Client: My starting design is a nanobody against the crossover junction endodeoxyribonuclease RusA from Gammaproteobacteria.

Target: MYRLVLPFPPSNNTYYRHVDNKVVLSKKGRLYKADVAKVLESYGYARLMIDKPVICRLELYRPDKKKKWDSDNYFKGVYDSLSHAGFWVDDHLVVESQARKMEPDGLGRVVVNVDYDMGNTF

Starting design: QVQLVESGGGLVQAGDSLRLSCAASGRTQIIYTMAWFRQAPGKEREFVAAIELFDGNTYYADSVRGRFTISKDNAKNTVNLRMNSLKSEDTAIYYCAAGLAGISDIDTLERKMYYWGQGTQVTVSS

A model of the two together, with the target as the first chain:
Amino acid sequence: MYRLVLPFPPSNNTYYRHVDNKVVLSKKGRLYKADVAKVLESYGYARLMIDKPVICRLELYRPDKKKKWDSDNYFKGVYDSLSHAGFWVDDHLVVESQARKMEPDGLGRVVVNVDYDMGNTF
Amino acid sequence: QVQLVESGGGLVQAGDSLRLSCAASGRTQIIYTMAWFRQAPGKEREFVAAIELFDGNTYYADSVRGRFTISKDNAKNTVNLRMNSLKSEDTAIYYCAAGLAGISDIDTLERKMYYWGQGTQVTVSS
Repeated sequence: MYRLVLPFPPSNNTYYRHVDNKVVLSKKGRLYKADVAKVLESYGYARLMIDKPVICRLELYRPDKKKKWDSDNYFKGVYDSLSHAGFWVDDHLVVESQARKMEPDGLGRVVVNVDYDMGNTF
Repeated sequence: QVQLVESGGGLVQAGDSLRLSCAASGRTQIIYTMAWFRQAPGKEREFVAAIELFDGNTYYADSVRGRFTISKDNAKNTVNLRMNSLKSEDTAIYYCAAGLAGISDIDTLERKMYYWGQGTQVTVSS
């Protein structure tokens, strides 16, 4: 099982943008992906390359006091960035995703909890 | 890209107090841990104190425990080291450092620091 603290992610709508009928990585998305790669190197997980089914739980601490937001809009940026950083082989290995809104404390972050799927989650 | 700048060093007498500050700028949202290290002439650099920015956990070397206090000011992206009851043995260059992961082991902390400041001299005369 793994526990990571990453910068608060851009939302899915901010991580990507549309250009000429294509969906591409935004500037914020590129910066976030690069930040996550640096953090993963510091954890020693940059070449972990998990290749087994996992359960992923996000604890979302907003950096602001926004009250209306959708907790499920933050998976894409985190998952794509972790794949790029070499944490897991591919995010299709995530068989269960959970996101929880945490009480803001002025310090924006996402806590990522990853556990191996212990056999028959199905 | 994070820049760390120390301030507050100087020459003081034994028994005096000093407050060091470390200001972080740039992409500081990736910083998890901030720490102070010091290097006296002719000695290896050694751990002094550390703080984990999100939960406020603090760590001290035995040689400074009870005399030094590390604290954070989240509004200013700064970390402070208040040094009380200074001794001549505290004379050193004090370095601020930042890490991108939590503290798992103090003995390995120095080599896990990702960004370093230039250092500030503290000299304690008797």

How does it sit?

Consultant: Every complex here is a computed model, and every outcome is predicted rather than measured. Numbering runs sequentially along each chain, not by an antibody scheme.

The binder covers a helix and the neighbouring strands. Along the target's helix, R27 of CDR1 forms a salt bridge with D35, while from CDR3, L100 rests on K38 and V39, A101 on S42 and Y43, and Y114 on K38. Binder Q29 and I30 meet target P7, with I30 also reaching D35. Binder Y32 lies against target V5, and F54 of CDR2 covers target V5, L107 and R109. Framework N74 also touches target L107.

Client: What happens with the substitution Y32N?

Consultant: Predicted binding is greatly improved. The tyrosine simply leans on target V5. Asparagine keeps that contact and hydrogen bonds to both the V5 backbone and target R109, so a short amide appears to suit the polar groups on these strands. Elsewhere, binder D55 gains a salt bridge with target R3, and binder I30 trades target P7 for K38. This mutant becomes the running best.

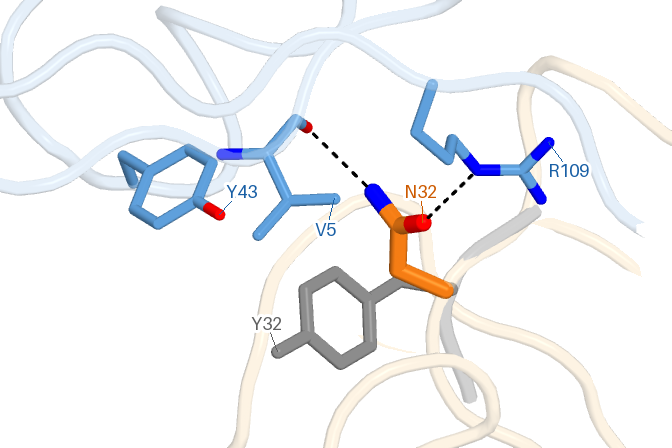
Y32N beside target V5, Y43 and R109, with the old side chain gray, the new one orange and target residues blue. These views use one predicted model apiece and draw its polar contacts as dashes; some don't hold up in repeat predictions, and the text doesn't count them.

Client: How does Q29E fare on top of that?

Consultant: It comes out behind in the prediction. The glutamine touches target P7, and its backbone hydrogen bonds to target R109. Glutamate loses both interactions and brings a negative charge near target D35, which probably repels it. Q29 stays.

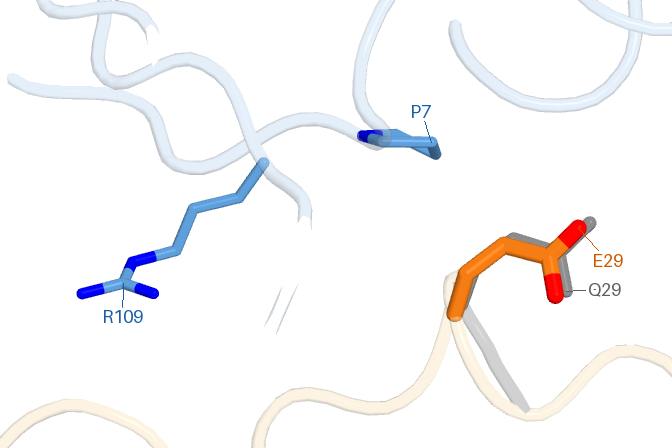
Q29E with target P7 and R109.

Client: And L100F, in CDR3?

Consultant: The predicted effect is strongly negative. Both side chains lie against target K38 and V39, so the contacts alone don't explain the drop. A rigid ring may fit this helix surface less well than leucine, which is kept.

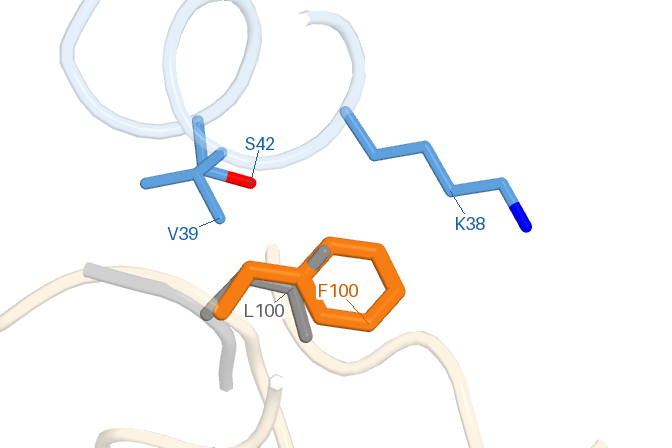
L100F next to target K38, V39 and S42.

Client: What about G102K?

Consultant: It is expected to hurt. The glycine only grazes target Y43. Lysine reaches target V5, but the salt bridge between binder D55 and target R3 disappears, and that loss may outweigh the new contact. The running best still carries Y32N alone.

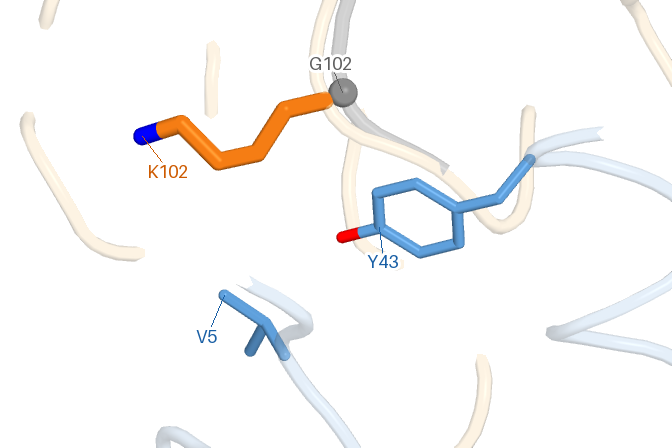
G102K with target V5 and Y43.

Client: What does R27G+L100W do?

Consultant: Predicted binding is sharply reduced. The mutant cannot be placed reliably on the target, so there are no new contacts to interpret. Glycine removes the side chain that pairs with target D35, and tryptophan adds bulk where leucine meets target K38 and V39. Either or both could be responsible.

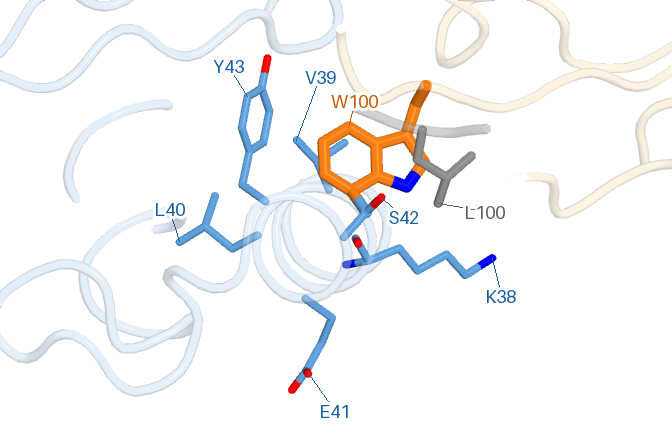
L100W with target K38, V39, L40, E41, S42 and Y43.

Client: What does I30L+F54L do?

Consultant: It comes out ahead in the prediction. At binder position 30, leucine keeps the contact with target D35 and gives up K38. At 54, phenylalanine spans target V5, Y61, L107, R109 and V111, whereas leucine meets just V5 and Y61. Meanwhile, the backbone of binder T28 gains a hydrogen bond to target R109, and binder Y114 settles against target K38. The loops may seat more comfortably, though neither substitution can be credited separately. The running best is now I30L+Y32N+F54L.

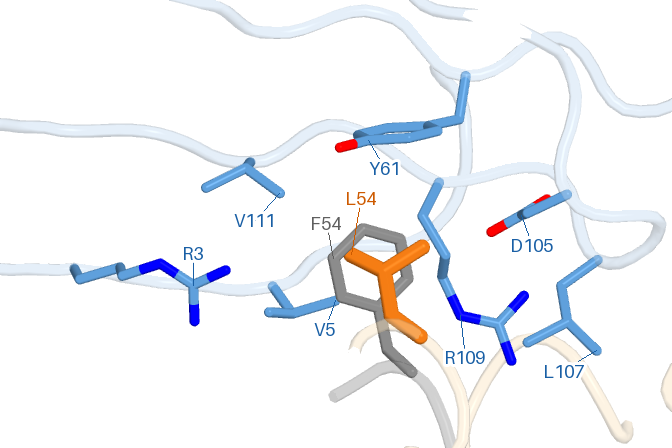
F54L among target R3, V5, Y61, D105, L107, R109 and V111.

Client: How does A101H compare with that?

Consultant: The predicted effect is negative. Histidine retains alanine's contacts with target S42 and Y43 and adds hydrogen bonds to the side chain and backbone of S42. However, binder Y114 shifts from target K38 to S42. The new bonds may not repay the cost of accommodating a large polar ring, and A101 stays.

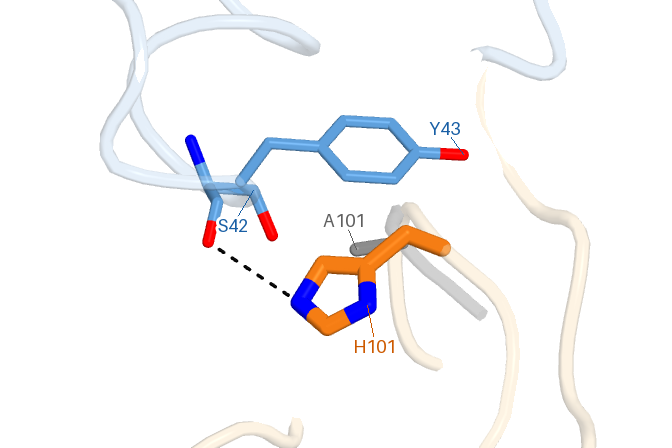
A101H beside target S42 and Y43.

Client: And A101T+Y114F?

Consultant: Predicted binding is essentially unchanged. Threonine sits against target S42 and Y43 as alanine does, and phenylalanine preserves tyrosine's contact with target K38. This suggests that a little extra size at 101 and loss of the hydroxyl at 114 are tolerated, although opposing effects could cancel. Neither is carried forward.

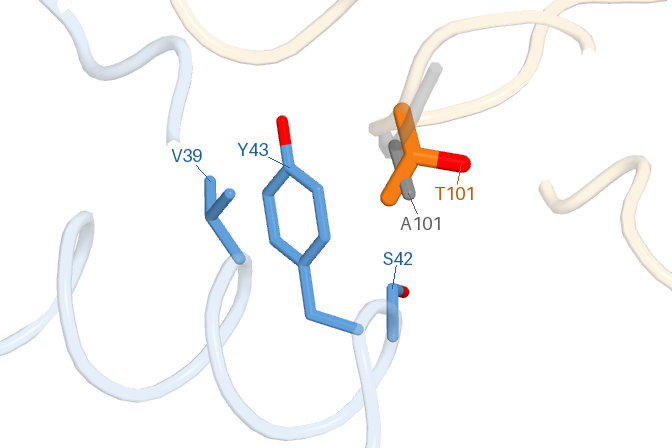
A101T with target V39, S42 and Y43.

Client: Where does L100W+G102L land?

Consultant: Far behind the running best in the prediction. L100 lies along target K38, V39 and S42. Tryptophan instead reaches across target V5, L6, P7, V39, Y43 and R109 and hydrogen bonds to the V5 backbone, while L102 makes fuller contact with target Y43 than glycine does.

But binder N32 loses its hold on target V5, binder T28 loses its bond to target R109, and binder R27 ends up near the similarly charged target K38. Tryptophan seems to compete with N32 for the strand, though its effect isn't separated from that of L102.

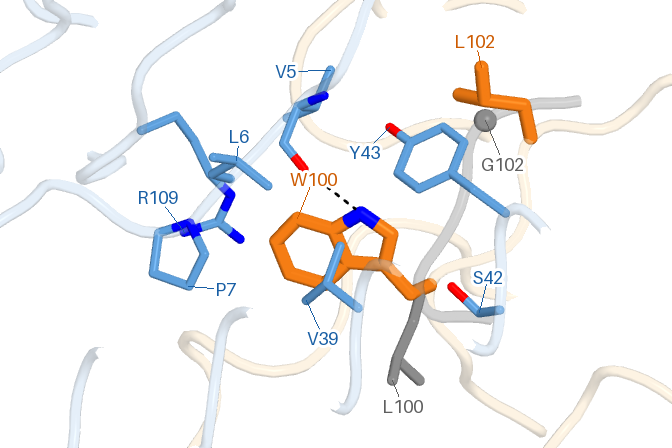
L100W+G102L among target V5, L6, P7, V39, S42, Y43 and R109.

Client: What about L54F+L100D?

Consultant: This pair is expected to hurt a great deal. Phenylalanine at 54 keeps target V5 and Y61 and adds D105, R109 and V111. Aspartate at 100 hydrogen bonds to target S42 but abandons leucine's packing along the helix. Losing that nonpolar cover is a plausible cause, and the restored phenylalanine may contribute too.

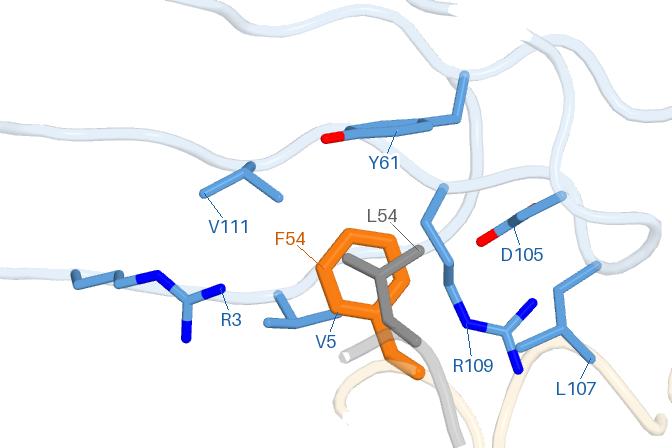
L54F with target R3, V5, Y61, D105, L107, R109 and V111.

Client: How does L100Y do?

Consultant: Predicted binding is reduced. Tyrosine touches target K38, V39 and S42 just as leucine does, yet binder N32 loses its hydrogen bonds to target V5 and R109, and binder Y114 leaves target K38. The ring may nudge the binder out of position. Like phenylalanine, it is a poorer choice than leucine in these models.

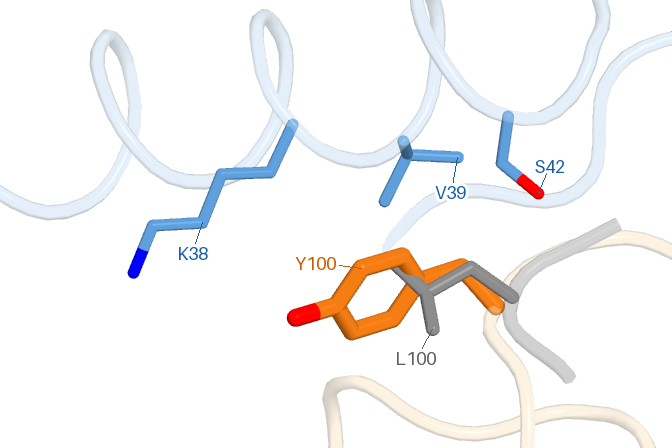
L100Y beside target K38, V39 and S42.

Client: And A101P?

Consultant: This mutant comes out behind in the prediction. Where alanine meets target S42 and Y43, proline contacts V5, V39 and Y43, with a backbone hydrogen bond to S42. Binder N32 loses its packing on target V5 and its bonds to V5 and R109. Proline's constrained ring may reshape CDR3 at the expense of CDR1.

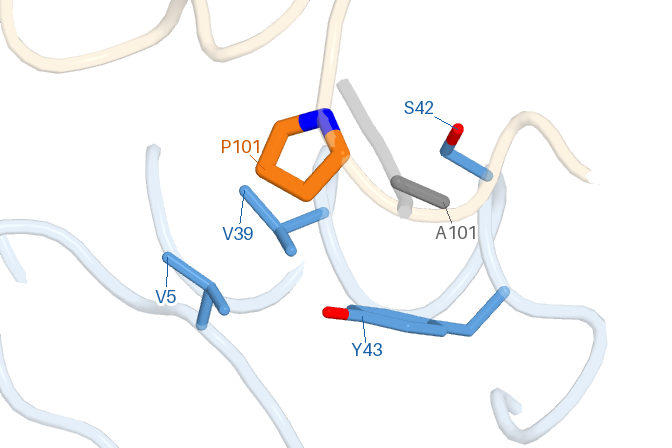
A101P with target V5, V39, S42 and Y43.

Client: What is the effect of R27P+D55N?

Consultant: The predicted effect is negative. In the running best, R27 rests on target L31 and pairs with D35, while binder D55 pairs with target R3. Neither replacement holds a consistent contact. Binder Q29 picks up a hydrogen bond to target D35, but binder Y114 loses target K38. The salt bridges look useful, though their separate worth is unresolved.

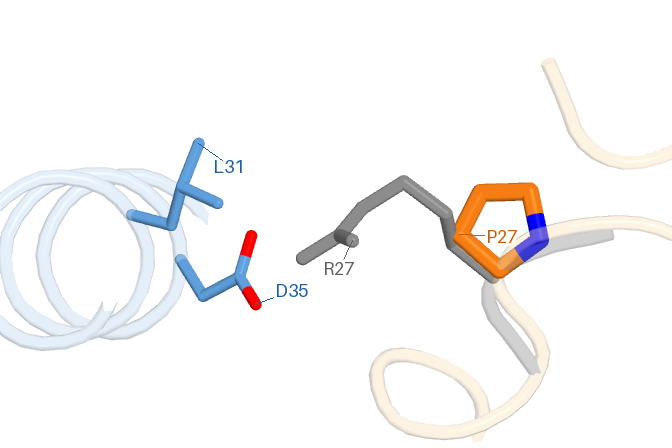
R27P near target L31 and D35.

Client: How about L53W, in CDR2?

Consultant: It is expected to hurt. Leucine only brushes target L107, whereas tryptophan lies against it, and the backbone of binder Q29 gains a bond to target R109. However, binder R27 comes close to target K38, and repulsion between those positive charges may offset the gains. L53 is kept.

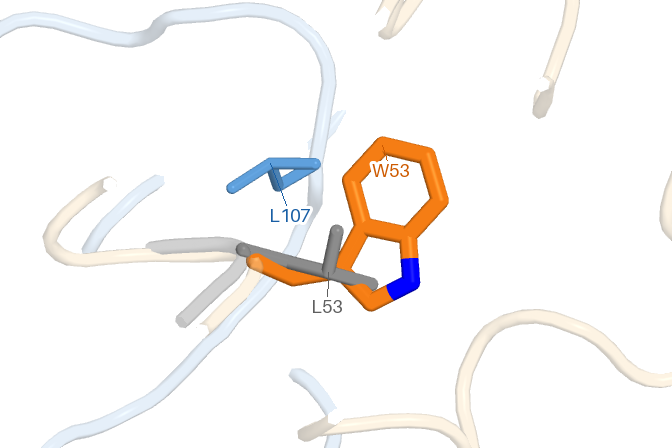
L53W beside target L107.

Client: What happens with D55H+A101P?

Consultant: Predicted binding is reduced. Histidine at 55 loses the salt bridge with target R3, making only glancing contact with it and Y61. Proline again meets target V5, V39 and Y43 and bonds through its backbone to S42, while binder N32 again lets go of target V5 and R109. Since A101P also falls behind alone, the cost of D55H is unclear.

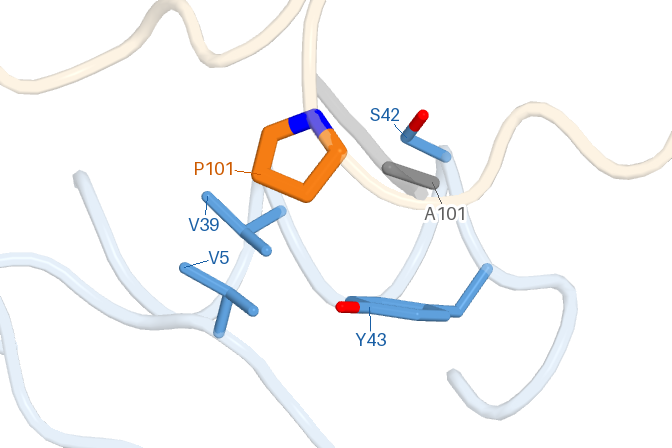
A101P, from the D55H+A101P mutant, with target V5, V39, S42 and Y43.

Client: And L30F?

Consultant: It comes out far behind in the prediction. Leucine touches only target D35. Phenylalanine adds P7, K38 and V39, and binder Q29 gains a backbone bond to target R109. Those gains don't account for the result. One possibility is that the ring crowds the stretch of helix that binder L100 already occupies.

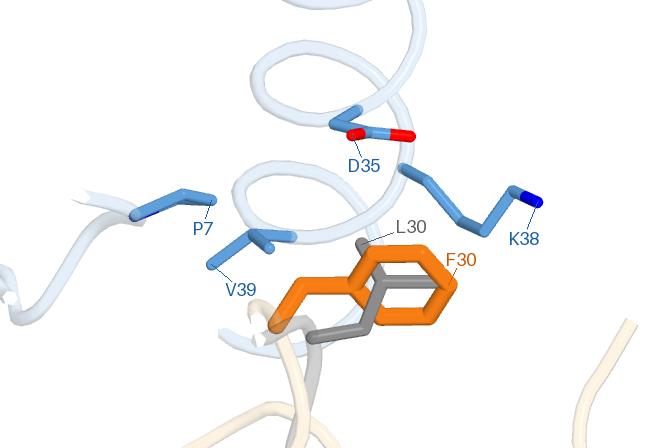
L30F among target P7, D35, K38 and V39.

Client: What does N32I do?

Consultant: Its predicted effect is negative. Isoleucine lies against target V5 and R109, but its side chain cannot make asparagine's hydrogen bonds. A new backbone bond from binder Q29 to target R109 apparently doesn't compensate. With both tyrosine and isoleucine trailing asparagine, the amide's bonding is the likely advantage here.

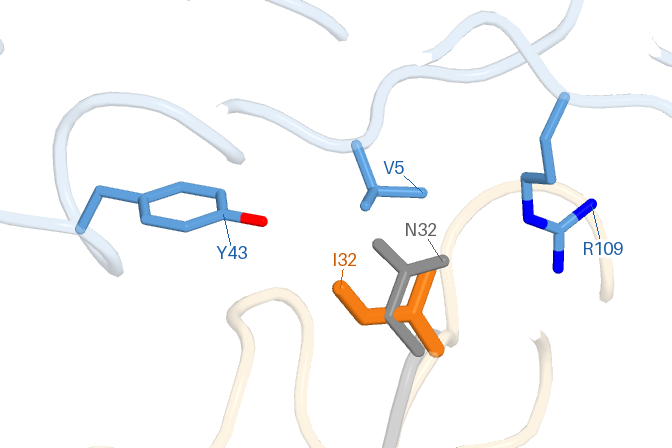
N32I beside target V5, Y43 and R109.

Client: How does Q29R+L100I fare?

Consultant: The pair is expected to hurt. Arginine keeps glutamine's contact with target P7 and adds packing and a salt bridge with target D35. Isoleucine covers target K38, V39 and S42, as leucine does. Yet binder N32 loses its hydrogen bond to the target V5 backbone. That may explain the decline, but it can't be assigned to either substitution.

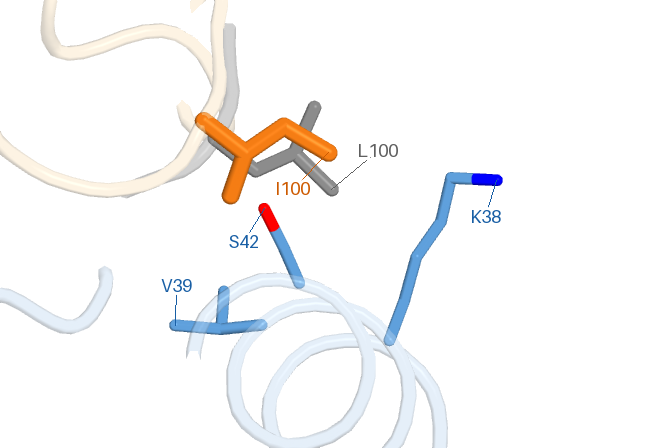
L100I with target K38, V39 and S42.

Client: Which design is best overall?

Consultant: The one carrying I30L+Y32N+F54L. It comes out far ahead of the starting design in the prediction, and its interface is modelled with confidence.

Its sequence: QVQLVESGGGLVQAGDSLRLSCAASGRTQLINTMAWFRQAPGKEREFVAAIELLDGNTYYADSVRGRFTISKDNAKNTVNLRMNSLKSEDTAIYYCAAGLAGISDIDTLERKMYYWGQGTQVTVSS

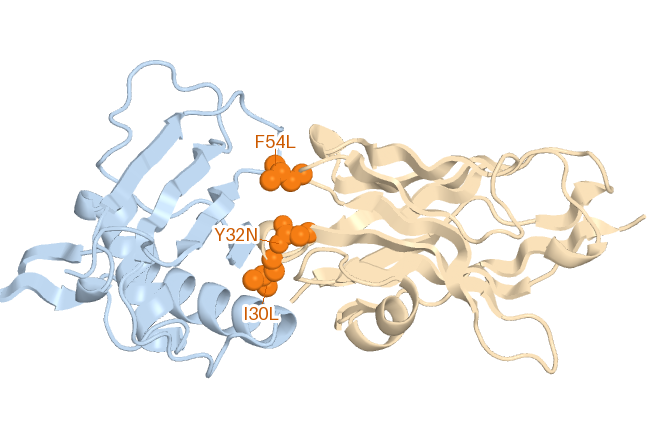
The whole final complex, with the target pale blue, the binder pale orange and the side chains from I30L+Y32N+F54L as orange spheres.

Client: So what does this target want from a binder?

Consultant: At the target's strands, the predictions favor a short amide at binder position 32, hydrogen bonded to target R109 and the V5 backbone. The backbones of binder T28 and I31 also bond to R109, and binder L54 covers target V5 and Y61. Binder Q29 and N74 add contacts with target P7 and L107, respectively.

Along the helix, they favor modest nonpolar side chains: L30 against target D35, L100 against target K38, V39 and S42, and a small residue at 101 against target S42 and Y43. An aromatic ring at 114 rests on target K38. The leucines at 30 and 54 improve on the original residues as a pair. Likewise, the support for R27 opposite target D35 and D55 opposite target R3 comes only from combined substitutions.

The predictions disfavor aromatic rings at binder positions 30 and 100, tryptophan at 53, histidine or proline at 101, lysine at 102 and glutamate at 29. Extra contacts often fail to improve predicted binding, and every mutant that disrupts N32's hydrogen bonds comes out behind, so the favored binder fits compactly and keeps those bonds intact.